# Fitting a minibinder to the surface of SdhE

The binding site on SdhE, an FAD assembly factor from Alphaproteobacteria, posed a mixed chemical problem. Methionine-rich helices offered a nonpolar surface, but beside them lay charged side chains and a loop with exposed backbone groups. Covering nonpolar atoms is generally favorable, whereas covering polar ones costs energy unless new partners replace the displaced water.

Target sequence: MDQETRKKLHYRAWHRGTREADMMVGGFFDTYSSNWDADQITWFERLLMEQDVDIMGWAMGTINVPSSFEGDMMNLFKRLDFIKLVDELQNISKD

Starting 78-residue minibinder: MSKEAKNIFEQIRKNPENPKSPAGLFIQMLLRSRKPRKEKVKELKEFLEEYEKAEKELGIKNDAVIKTLKTAIKKLEQ

Modelled complex:
């Protein structure tokens, strides 16, 4: 992935409008994107065009995944192993 | 338990080495929801109870999740 595309996707991934959506989409990108091929990049670009409520529902298994998104990338996203909200919530609670 | 909580515990059981990630998502989404305070407290207490059971069953320990849950409950009950 070239640097211009990486910067653009990184910005879009981390500016979703809620902290939980940022951490899901941005966290996924930061954790897994370093070795993505062209098909994986295209899959993620399509994901970024969807509504956050749908993306989050797909990842959490509360909304059925459309066939156009099914596959290894969606299965990886559903693992939810890239979210660092507990540490953030603890810092807020101390204050 | 809510459908969201059940799905979160599915992910914890599949990937017990990182319970903080899915648990943190659940807690944040619940706290940001428009549900009444009493309902949030109920769901957090249920999650805490089930999470402690899951730690025993899976042989895992993550004090950060428990601390976060207890702190959130305390703040909402004030």
């Amino acid at each position: 992935m070239d640097q211009e595309t990486r910067k653009k996707l990184h910005y879009r991934a981390w500016h979703r409008g809620t902290r939980e959506a940022d951490m899901m989409v941005g966290g996924f990108f930061d954790t897994y994107s370093s070795n993505w091929d062209a098909d994986q990049i295209t899959w993620f670009e399509r994901l970024l065009m969807e509504q956050d409520v749908d993306i989050m529902g797909w990842a959490m298994g509360t909304i059925n995944v459309p066939s156009s998104f099914e596959g290894d990338m969606m299965n990886l996203f559903k693992r939810l192993d890239f979210i660092k909200l507990v540490d953030e919530l603890q810092n807020i609670s101390k204050d | 338990m809510s459908k969201e909580a059940k799905n979160i515990f599915e992910q914890i059981r599949k990937n017990p080495e990182n319970p903080k990630s899915p648990a943190g998502l659940f807690i944040q989404m619940l706290l940001r929801s428009r549900k009444p305070r009493k309902e949030k407290v109920k769901e957090l207490k249920e999650f805490l109870e089930e999470y402690e059971k899951a730690e025993k069953e899976l042989g895992i320990k993550n004090d950060a999740v428990i601390k976060t849950l207890k702190t959130a409950i305390k703040k909402l009950e004030q």

All structures were modeled, and the effects on binding are computed estimates that have not been tested experimentally.

In the starting model, the binder's first helix lay against target Met60 and Thr62. Its second helix reached the target's methionines and the loop around target Asp81, while its fourth touched target Leu89 and Ser93. Each mutant was compared with the template, meaning the best design so far. Residues below belong to the binder unless identified as the target's.

## 1. Positions 4, 7, 20 and 64

Combining Glu4 to Met, Asn7 to Trp, Lys20 to Phe and Ala64 to Gln sent computed binding sharply down. Asn7 had hydrogen-bonded to the backbone of target Met60, and Lys20 had formed a salt bridge with target Asp87. Aromatic replacements may have forfeited these polar links, but the mutant had no reliable bound structure to confirm it. The starting design remained the template.

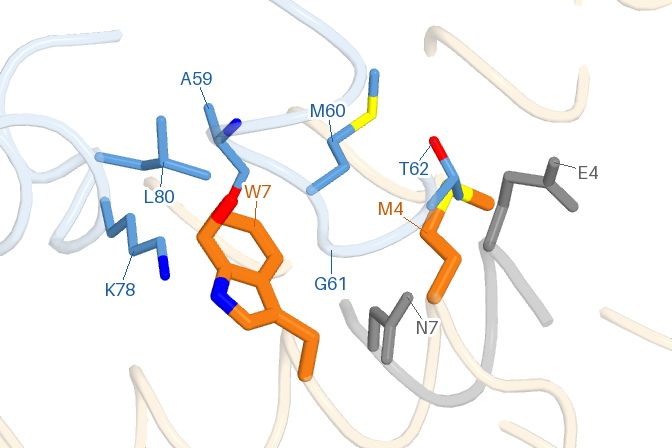
Asn7 to Trp and Glu4 to Met near target Met60 and Thr62, with old side chains gray, new ones orange and target residues blue. In every panel, a dashed line is a polar contact in that particular model; the text counts only contacts that most of the models share.

## 2. Positions 4, 9, 10 and 64

With Glu4 to Leu, Phe9 to Leu, Glu10 to Lys and Ala64 to Phe, computed binding went sharply up. On helix 4, Phe64 rested against target Val86 and Gln90, which alanine had only grazed. Leu4 kept the contact with target Met60, and positions 9 and 10 still made no steady contact.

Elsewhere, Asn15, Pro22 and Arg32 gained packing against target Arg79, Leu80 and Glu20, respectively, while Ile8 left target Met60 and Gln28 left target Leu89. Better nonpolar coverage may explain the gain, although no single replacement could be credited. This mutant became the template.

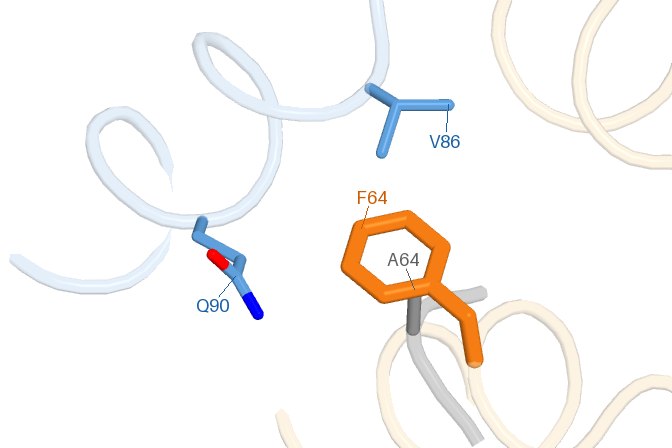
Ala64 to Phe beside target Val86 and Gln90.

## 3. Position 25

Leu25 to Trp was predicted to destabilize the complex greatly. From helix 2, leucine had nestled among target Met24, Met60, Leu80, Ile83 and Leu85. The mutant could not be placed with confidence. Although tryptophan is also hydrophobic, its broad, rigid ring probably did not fit this space.

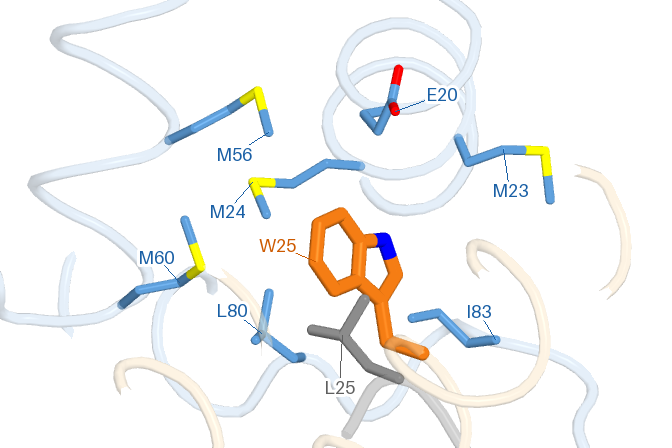
Leu25 to Trp among target Met24, Met60, Leu80 and Ile83.

## 4. Positions 7, 8, 11 and 27

The mutant carrying Asn7 to Asp, Ile8 to Ala, Gln11 to Phe and Ile27 to Asn scored far below the template. Its binding geometry was uncertain. Ile8 and Gln11 had been marginal contacts, so likelier costs were the loss of Asn7's hydrogen-bond donor and the substitution of a polar amide where Ile27 had met target Leu89.

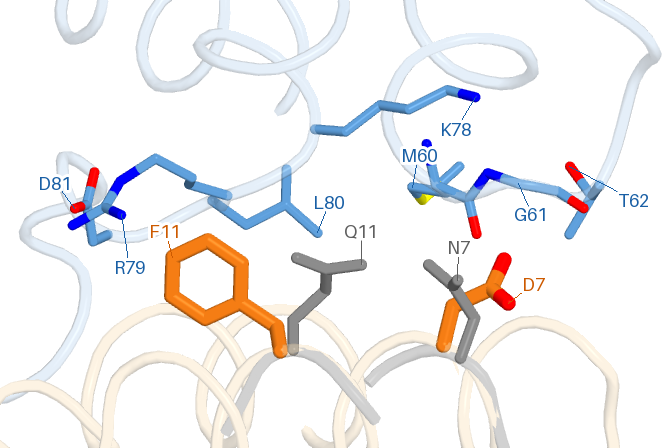
Gln11 to Phe and Asn7 to Asp, overlaid on the earlier design's pose, near target Met60, Lys78 and Arg79.

## 5. Position 28

Gln28 to Ala drove computed binding far down. In helix 2, glutamine had hydrogen-bonded to target Glu20 and lain against both that residue and target Leu85. No dependable complex emerged, but a methyl group presumably lacked the reach and polarity for this double role.

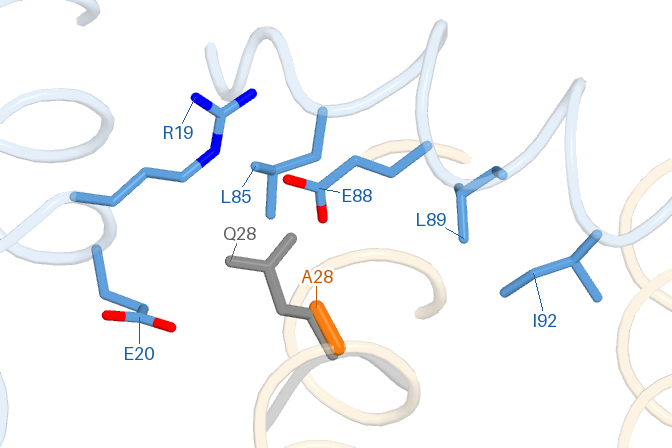
Gln28 to Ala near target Glu20 and Leu85.

## 6. Positions 11, 21, 25 and 28

Together, Gln11 to Leu, Ser21 to Ala, Leu25 to Val and Gln28 to Arg gave a mutant far inferior by the score. Ser21 had hydrogen-bonded to the backbone of target Leu80, Phe82 and Ile83. The mutant lacked that hydroxyl, had a shorter nonpolar side chain at 25 and carried a new charge at 28. Without a trustworthy model, or separate tests, blame could not be divided among them.

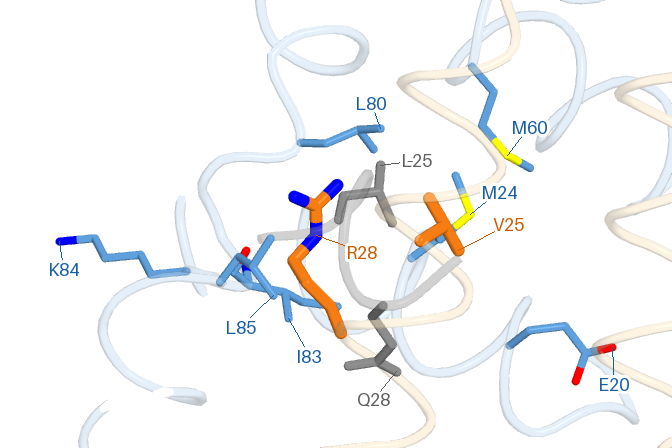
Gln28 to Arg and Leu25 to Val near target Glu20, Met24 and Ile83.

## 7. Positions 20, 21, 25 and 75

Lys20 to Gly, Ser21 to Gln, Leu25 to Ala and Lys75 to Thr were jointly predicted to destabilize the complex severely. No convincing bound arrangement was found. Glutamine may have been too long for serine's place against the target loop, and alanine too small for leucine's nonpolar cluster. Glycine could also have loosened helix 2, where Lys20 had touched target Val86.

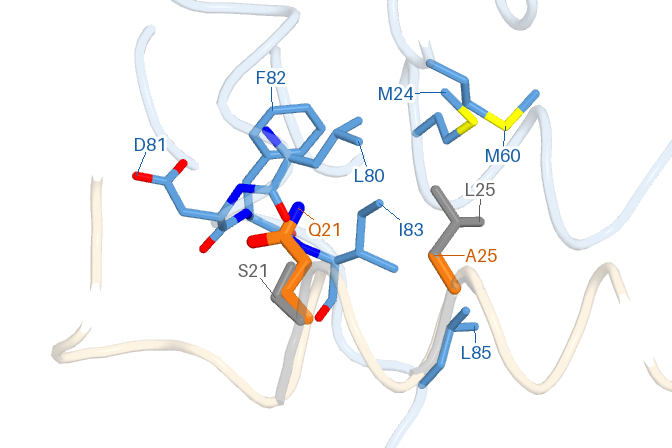
Ser21 to Gln and Leu25 to Ala, superimposed on the earlier design's pose, near target Met24, Leu80 and Ile83.

## 8. Position 28

Gln28 to Gly scored far below the template. Glycine only brushed target Glu20, giving up glutamine's hydrogen bond and packing, and Asn18 lost its bond to the backbone of target Asp81. Arg32 gained a salt bridge with target Glu88, which apparently did not compensate.

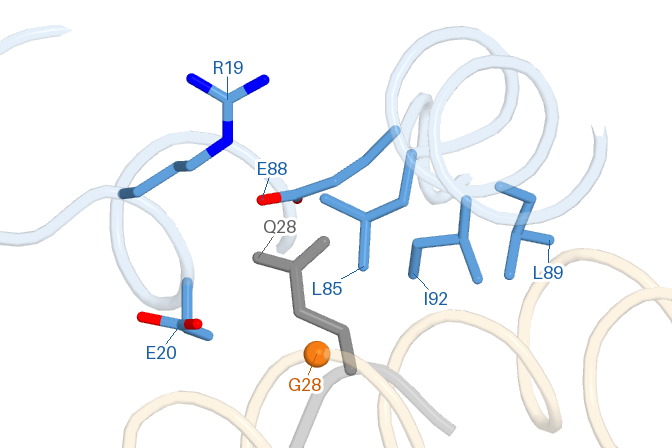
Gln28 to Gly near target Glu20, Leu85 and Glu88.

## 9. Position 18

After Asn18 to Glu, computed binding went steeply down. This loop asparagine had hydrogen-bonded to the backbone of target Asp81. The mutant's placement was unresolved, but glutamate is longer, lacks a side-chain donor and may have been repelled by the target's aspartate.

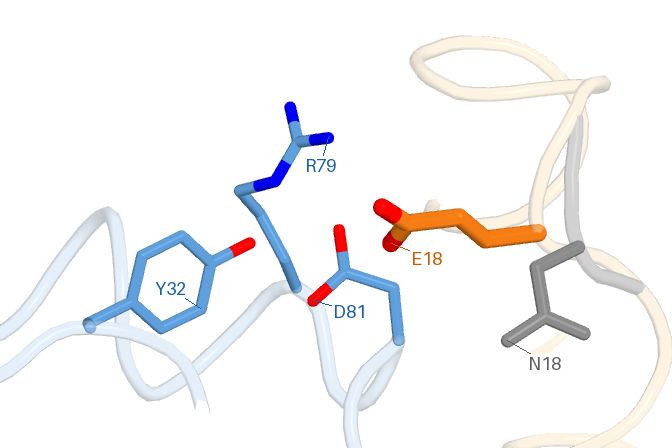
Asn18 to Glu, laid over the earlier design's pose, near target Arg79 and Asp81.

## 10. Position 7

Asn7 to Met proved greatly inferior by the score. Asparagine had both touched target Met60 and bonded to its backbone, whereas the mutant yielded no reliable complex. Methionine might suit the neighboring target side chain, but it offers the backbone no good polar partner. A need for a compact donor would also fit the earlier mutants containing tryptophan or aspartate here.

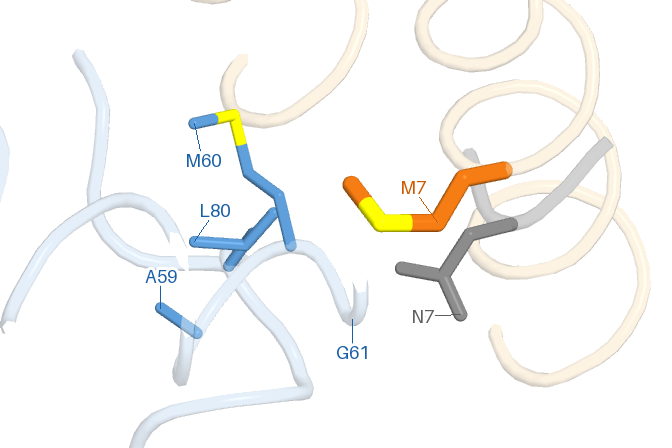
Asn7 to Met beside target Met60 and Gly61.

## 11. Positions 7, 11, 32 and 64

A mutant with Asn7 to Glu, Gln11 to Tyr, Arg32 to Lys and Phe64 to Ala scored far below the template. It could not be positioned reliably. It lacked both the amide at 7 and the ring that had covered target Val86 and Gln90. Lysine preserved the charge at 32, though perhaps not the geometry of arginine's salt bridge with target Glu20.

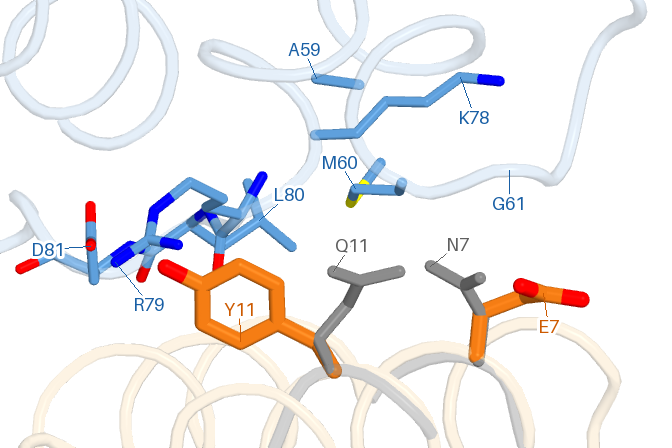
Gln11 to Tyr and Asn7 to Glu, overlaid on the earlier design's pose, near target Met60, Lys78 and Arg79.

## 12. Positions 4, 28, 64 and 78

Leu4 to Ala, Gln28 to Leu, Phe64 to Ala and Gln78 to Glu together brought computed binding far down. Ala4 scarcely reached target Met60, while Ala64 and Glu78 had no steady contacts. Leu28 lay against target Glu20 and Ile92 without a hydrogen bond, and Arg32 lost its packing on target Glu20. These losses seemingly outweighed a new bond from Asn7 to the backbone of target Gly61 and renewed contact between Ile8 and target Met60.

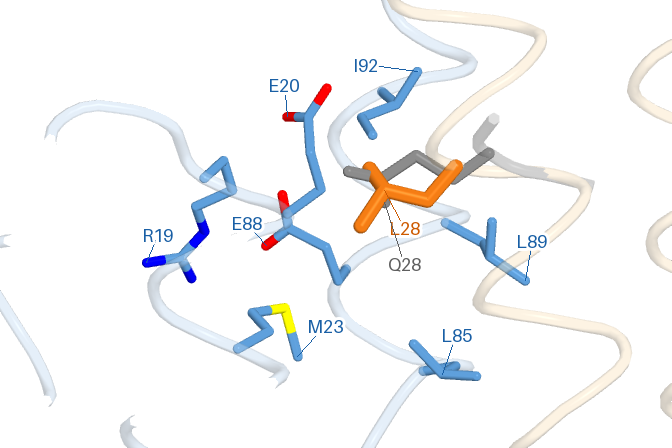
Gln28 to Leu near target Glu20 and Ile92.

## 13. Position 68

Thr68 to Phe was predicted to destabilize the complex strongly. On helix 4, threonine had grazed target Leu89, and phenylalanine merely skimmed target Val86 and Glu88. Asn7 gained a bond to the backbone of target Gly61, and Gln28 gained contact with target Glu88. These contacts did not explain the large decline.

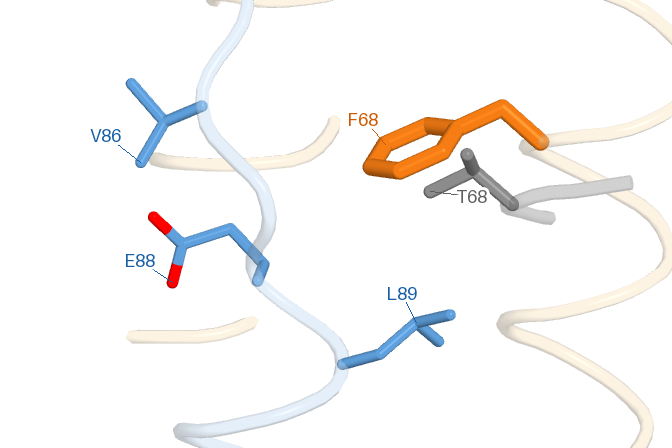
Thr68 to Phe near target Val86, Glu88 and Leu89.

## 14. Position 22

Pro22 to Gln was predicted to stabilize the complex. Proline, early in helix 2, had rested on target Leu80. Glutamine retained that contact, added packing against target Asp81 and hydrogen-bonded to the backbone of target Arg79. Asn7 also gained packing and a backbone bond with target Gly61. The benefit plausibly came from giving the target's backbone a donor that proline cannot supply. This mutant became the template.

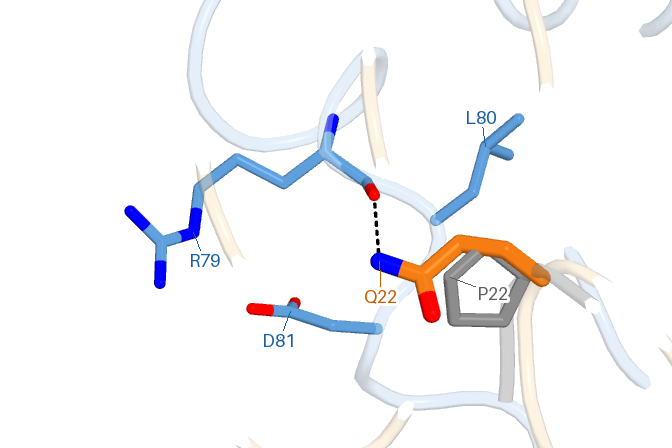
Pro22 to Gln beside target Arg79, Leu80 and Asp81.

## 15. Position 28

Gln28 to Tyr scored far below the new template. There, glutamine had lain against target Glu20, while the tyrosine mutant had no credible bound model. Since alanine and glycine had also fared poorly, the position appeared to favor a flexible polar side chain of intermediate size.

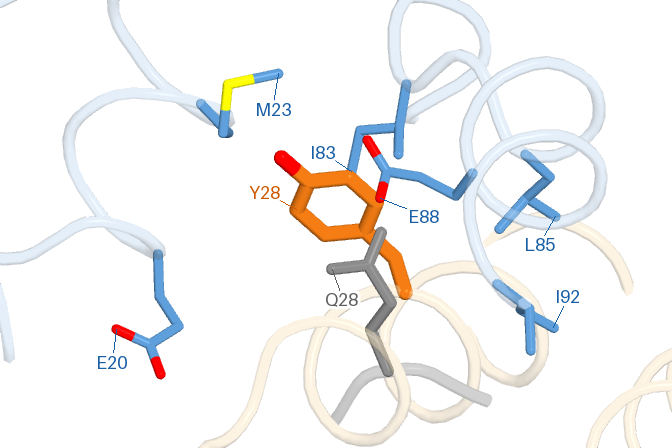
Gln28 to Tyr near target Glu20, Met23 and Leu85.

## 16. Positions 15, 20, 21 and 22

The combination of Asn15 to Trp, Lys20 to Val, Ser21 to Val and Gln22 to Leu was far inferior by the score. Lys20 had no steady contact in this template, but the other residues had hydrogen-bonded along the target from Arg79 to Ile83. Hydrophobic replacements probably dismantled that network, although the model was too uncertain to show it.

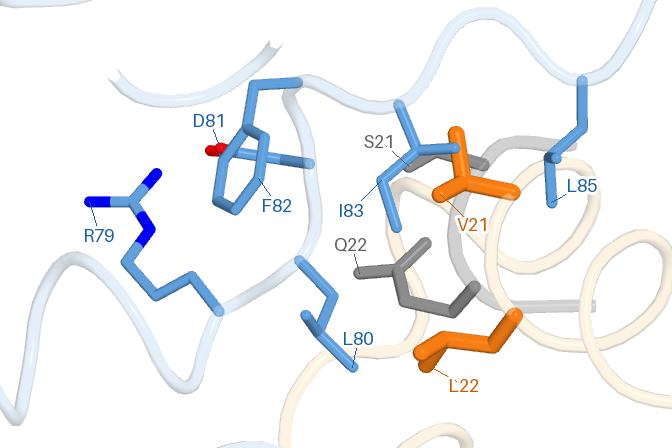
Ser21 to Val and Gln22 to Leu beside target Arg79 through Ile83.

## 17. Positions 11, 22, 32 and 33

With Gln11 to Phe, Gln22 to Pro, Arg32 to Gln and Ser33 to Val, computed binding went far down. The bound orientation was undetermined. Restoring proline removed the side chain that had bonded to target Arg79, and neutral glutamine could not reproduce Arg32's salt bridges with target Glu20 and Glu88. Either loss may have contributed, whereas Gln11 and Ser33 had little or no contact to lose.

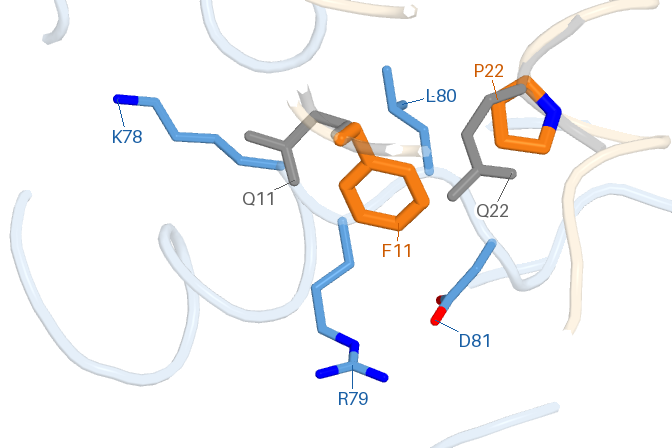
Gln11 to Phe and Gln22 to Pro, superimposed on the earlier design's pose, near target Lys78 through Asp81.

## 18. Position 21

Ser21 to Ala was predicted to destabilize the complex greatly. Alanine still sat against target Asp81 and Ile83, but the bonds to the backbone of target Leu80, Phe82 and Ile83 disappeared. Met29 also lost contact with target Glu20. Because local packing survived, the comparison pointed to the hydroxyl as serine's main contribution.

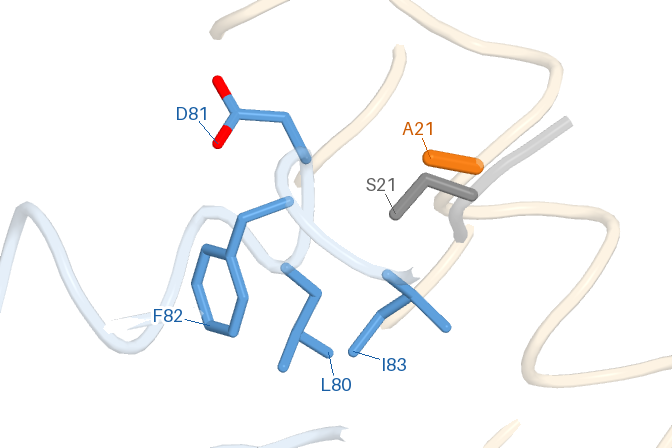
Ser21 to Ala beside target Leu80, Asp81, Phe82 and Ile83.

## The resulting design

The best design was mutant 14, which scored far above the start and had a confidently predicted interface. It carried Glu4 to Leu, Phe9 to Leu, Glu10 to Lys, Pro22 to Gln and Ala64 to Phe.

Final sequence: MSKLAKNILKQIRKNPENPKSQAGLFIQMLLRSRKPRKEKVKELKEFLEEYEKAEKELGIKNDFVIKTLKTAIKKLEQ

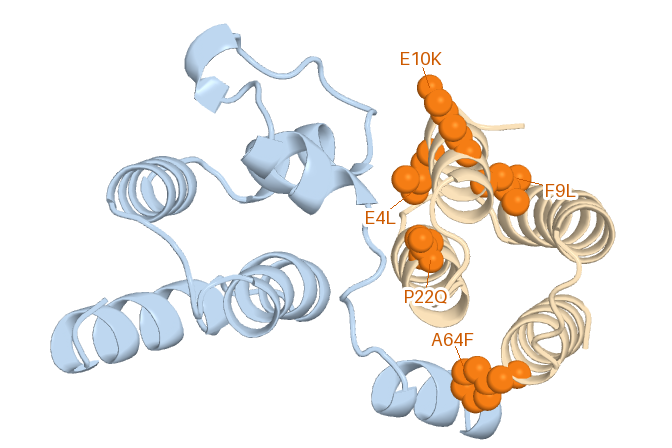
The final complex, with the target pale blue, the binder pale orange and side chains that differ from the start shown as orange spheres.

## What the site favored

The predictions favored polar side chains matched to the target's exposed backbone. A small hydroxyl at 21 and amides at 18 and 22 served the stretch from target Arg79 to Ile83, with Asn15 also bonding to target Arg79. Asn7 played a similar part at target Met60 and Gly61.

Between these regions, the models favored moderately sized nonpolar side chains. Leu25 occupied the cluster around target Met24, Met60 and Leu80, with further packing from Leu4, Ile27 and Met29, whose individual contributions were not isolated. At the acidic edge, Gln28 met target Glu20, and positively charged Arg32 paired with target Glu20 and Glu88. The case for Phe64 was weaker, since it arrived in a group and was not among the final model's steady contacts.

The predictions argued against removing the hydroxyl at 21, exchanging the amide at 7 or 18 for a nonpolar or acidic group, shrinking position 28, or placing large aromatic rings at 25, 28 or 68. Overall, they favored nonpolar packing that fitted the available space while leaving the target's backbone supplied with hydrogen-bond partners.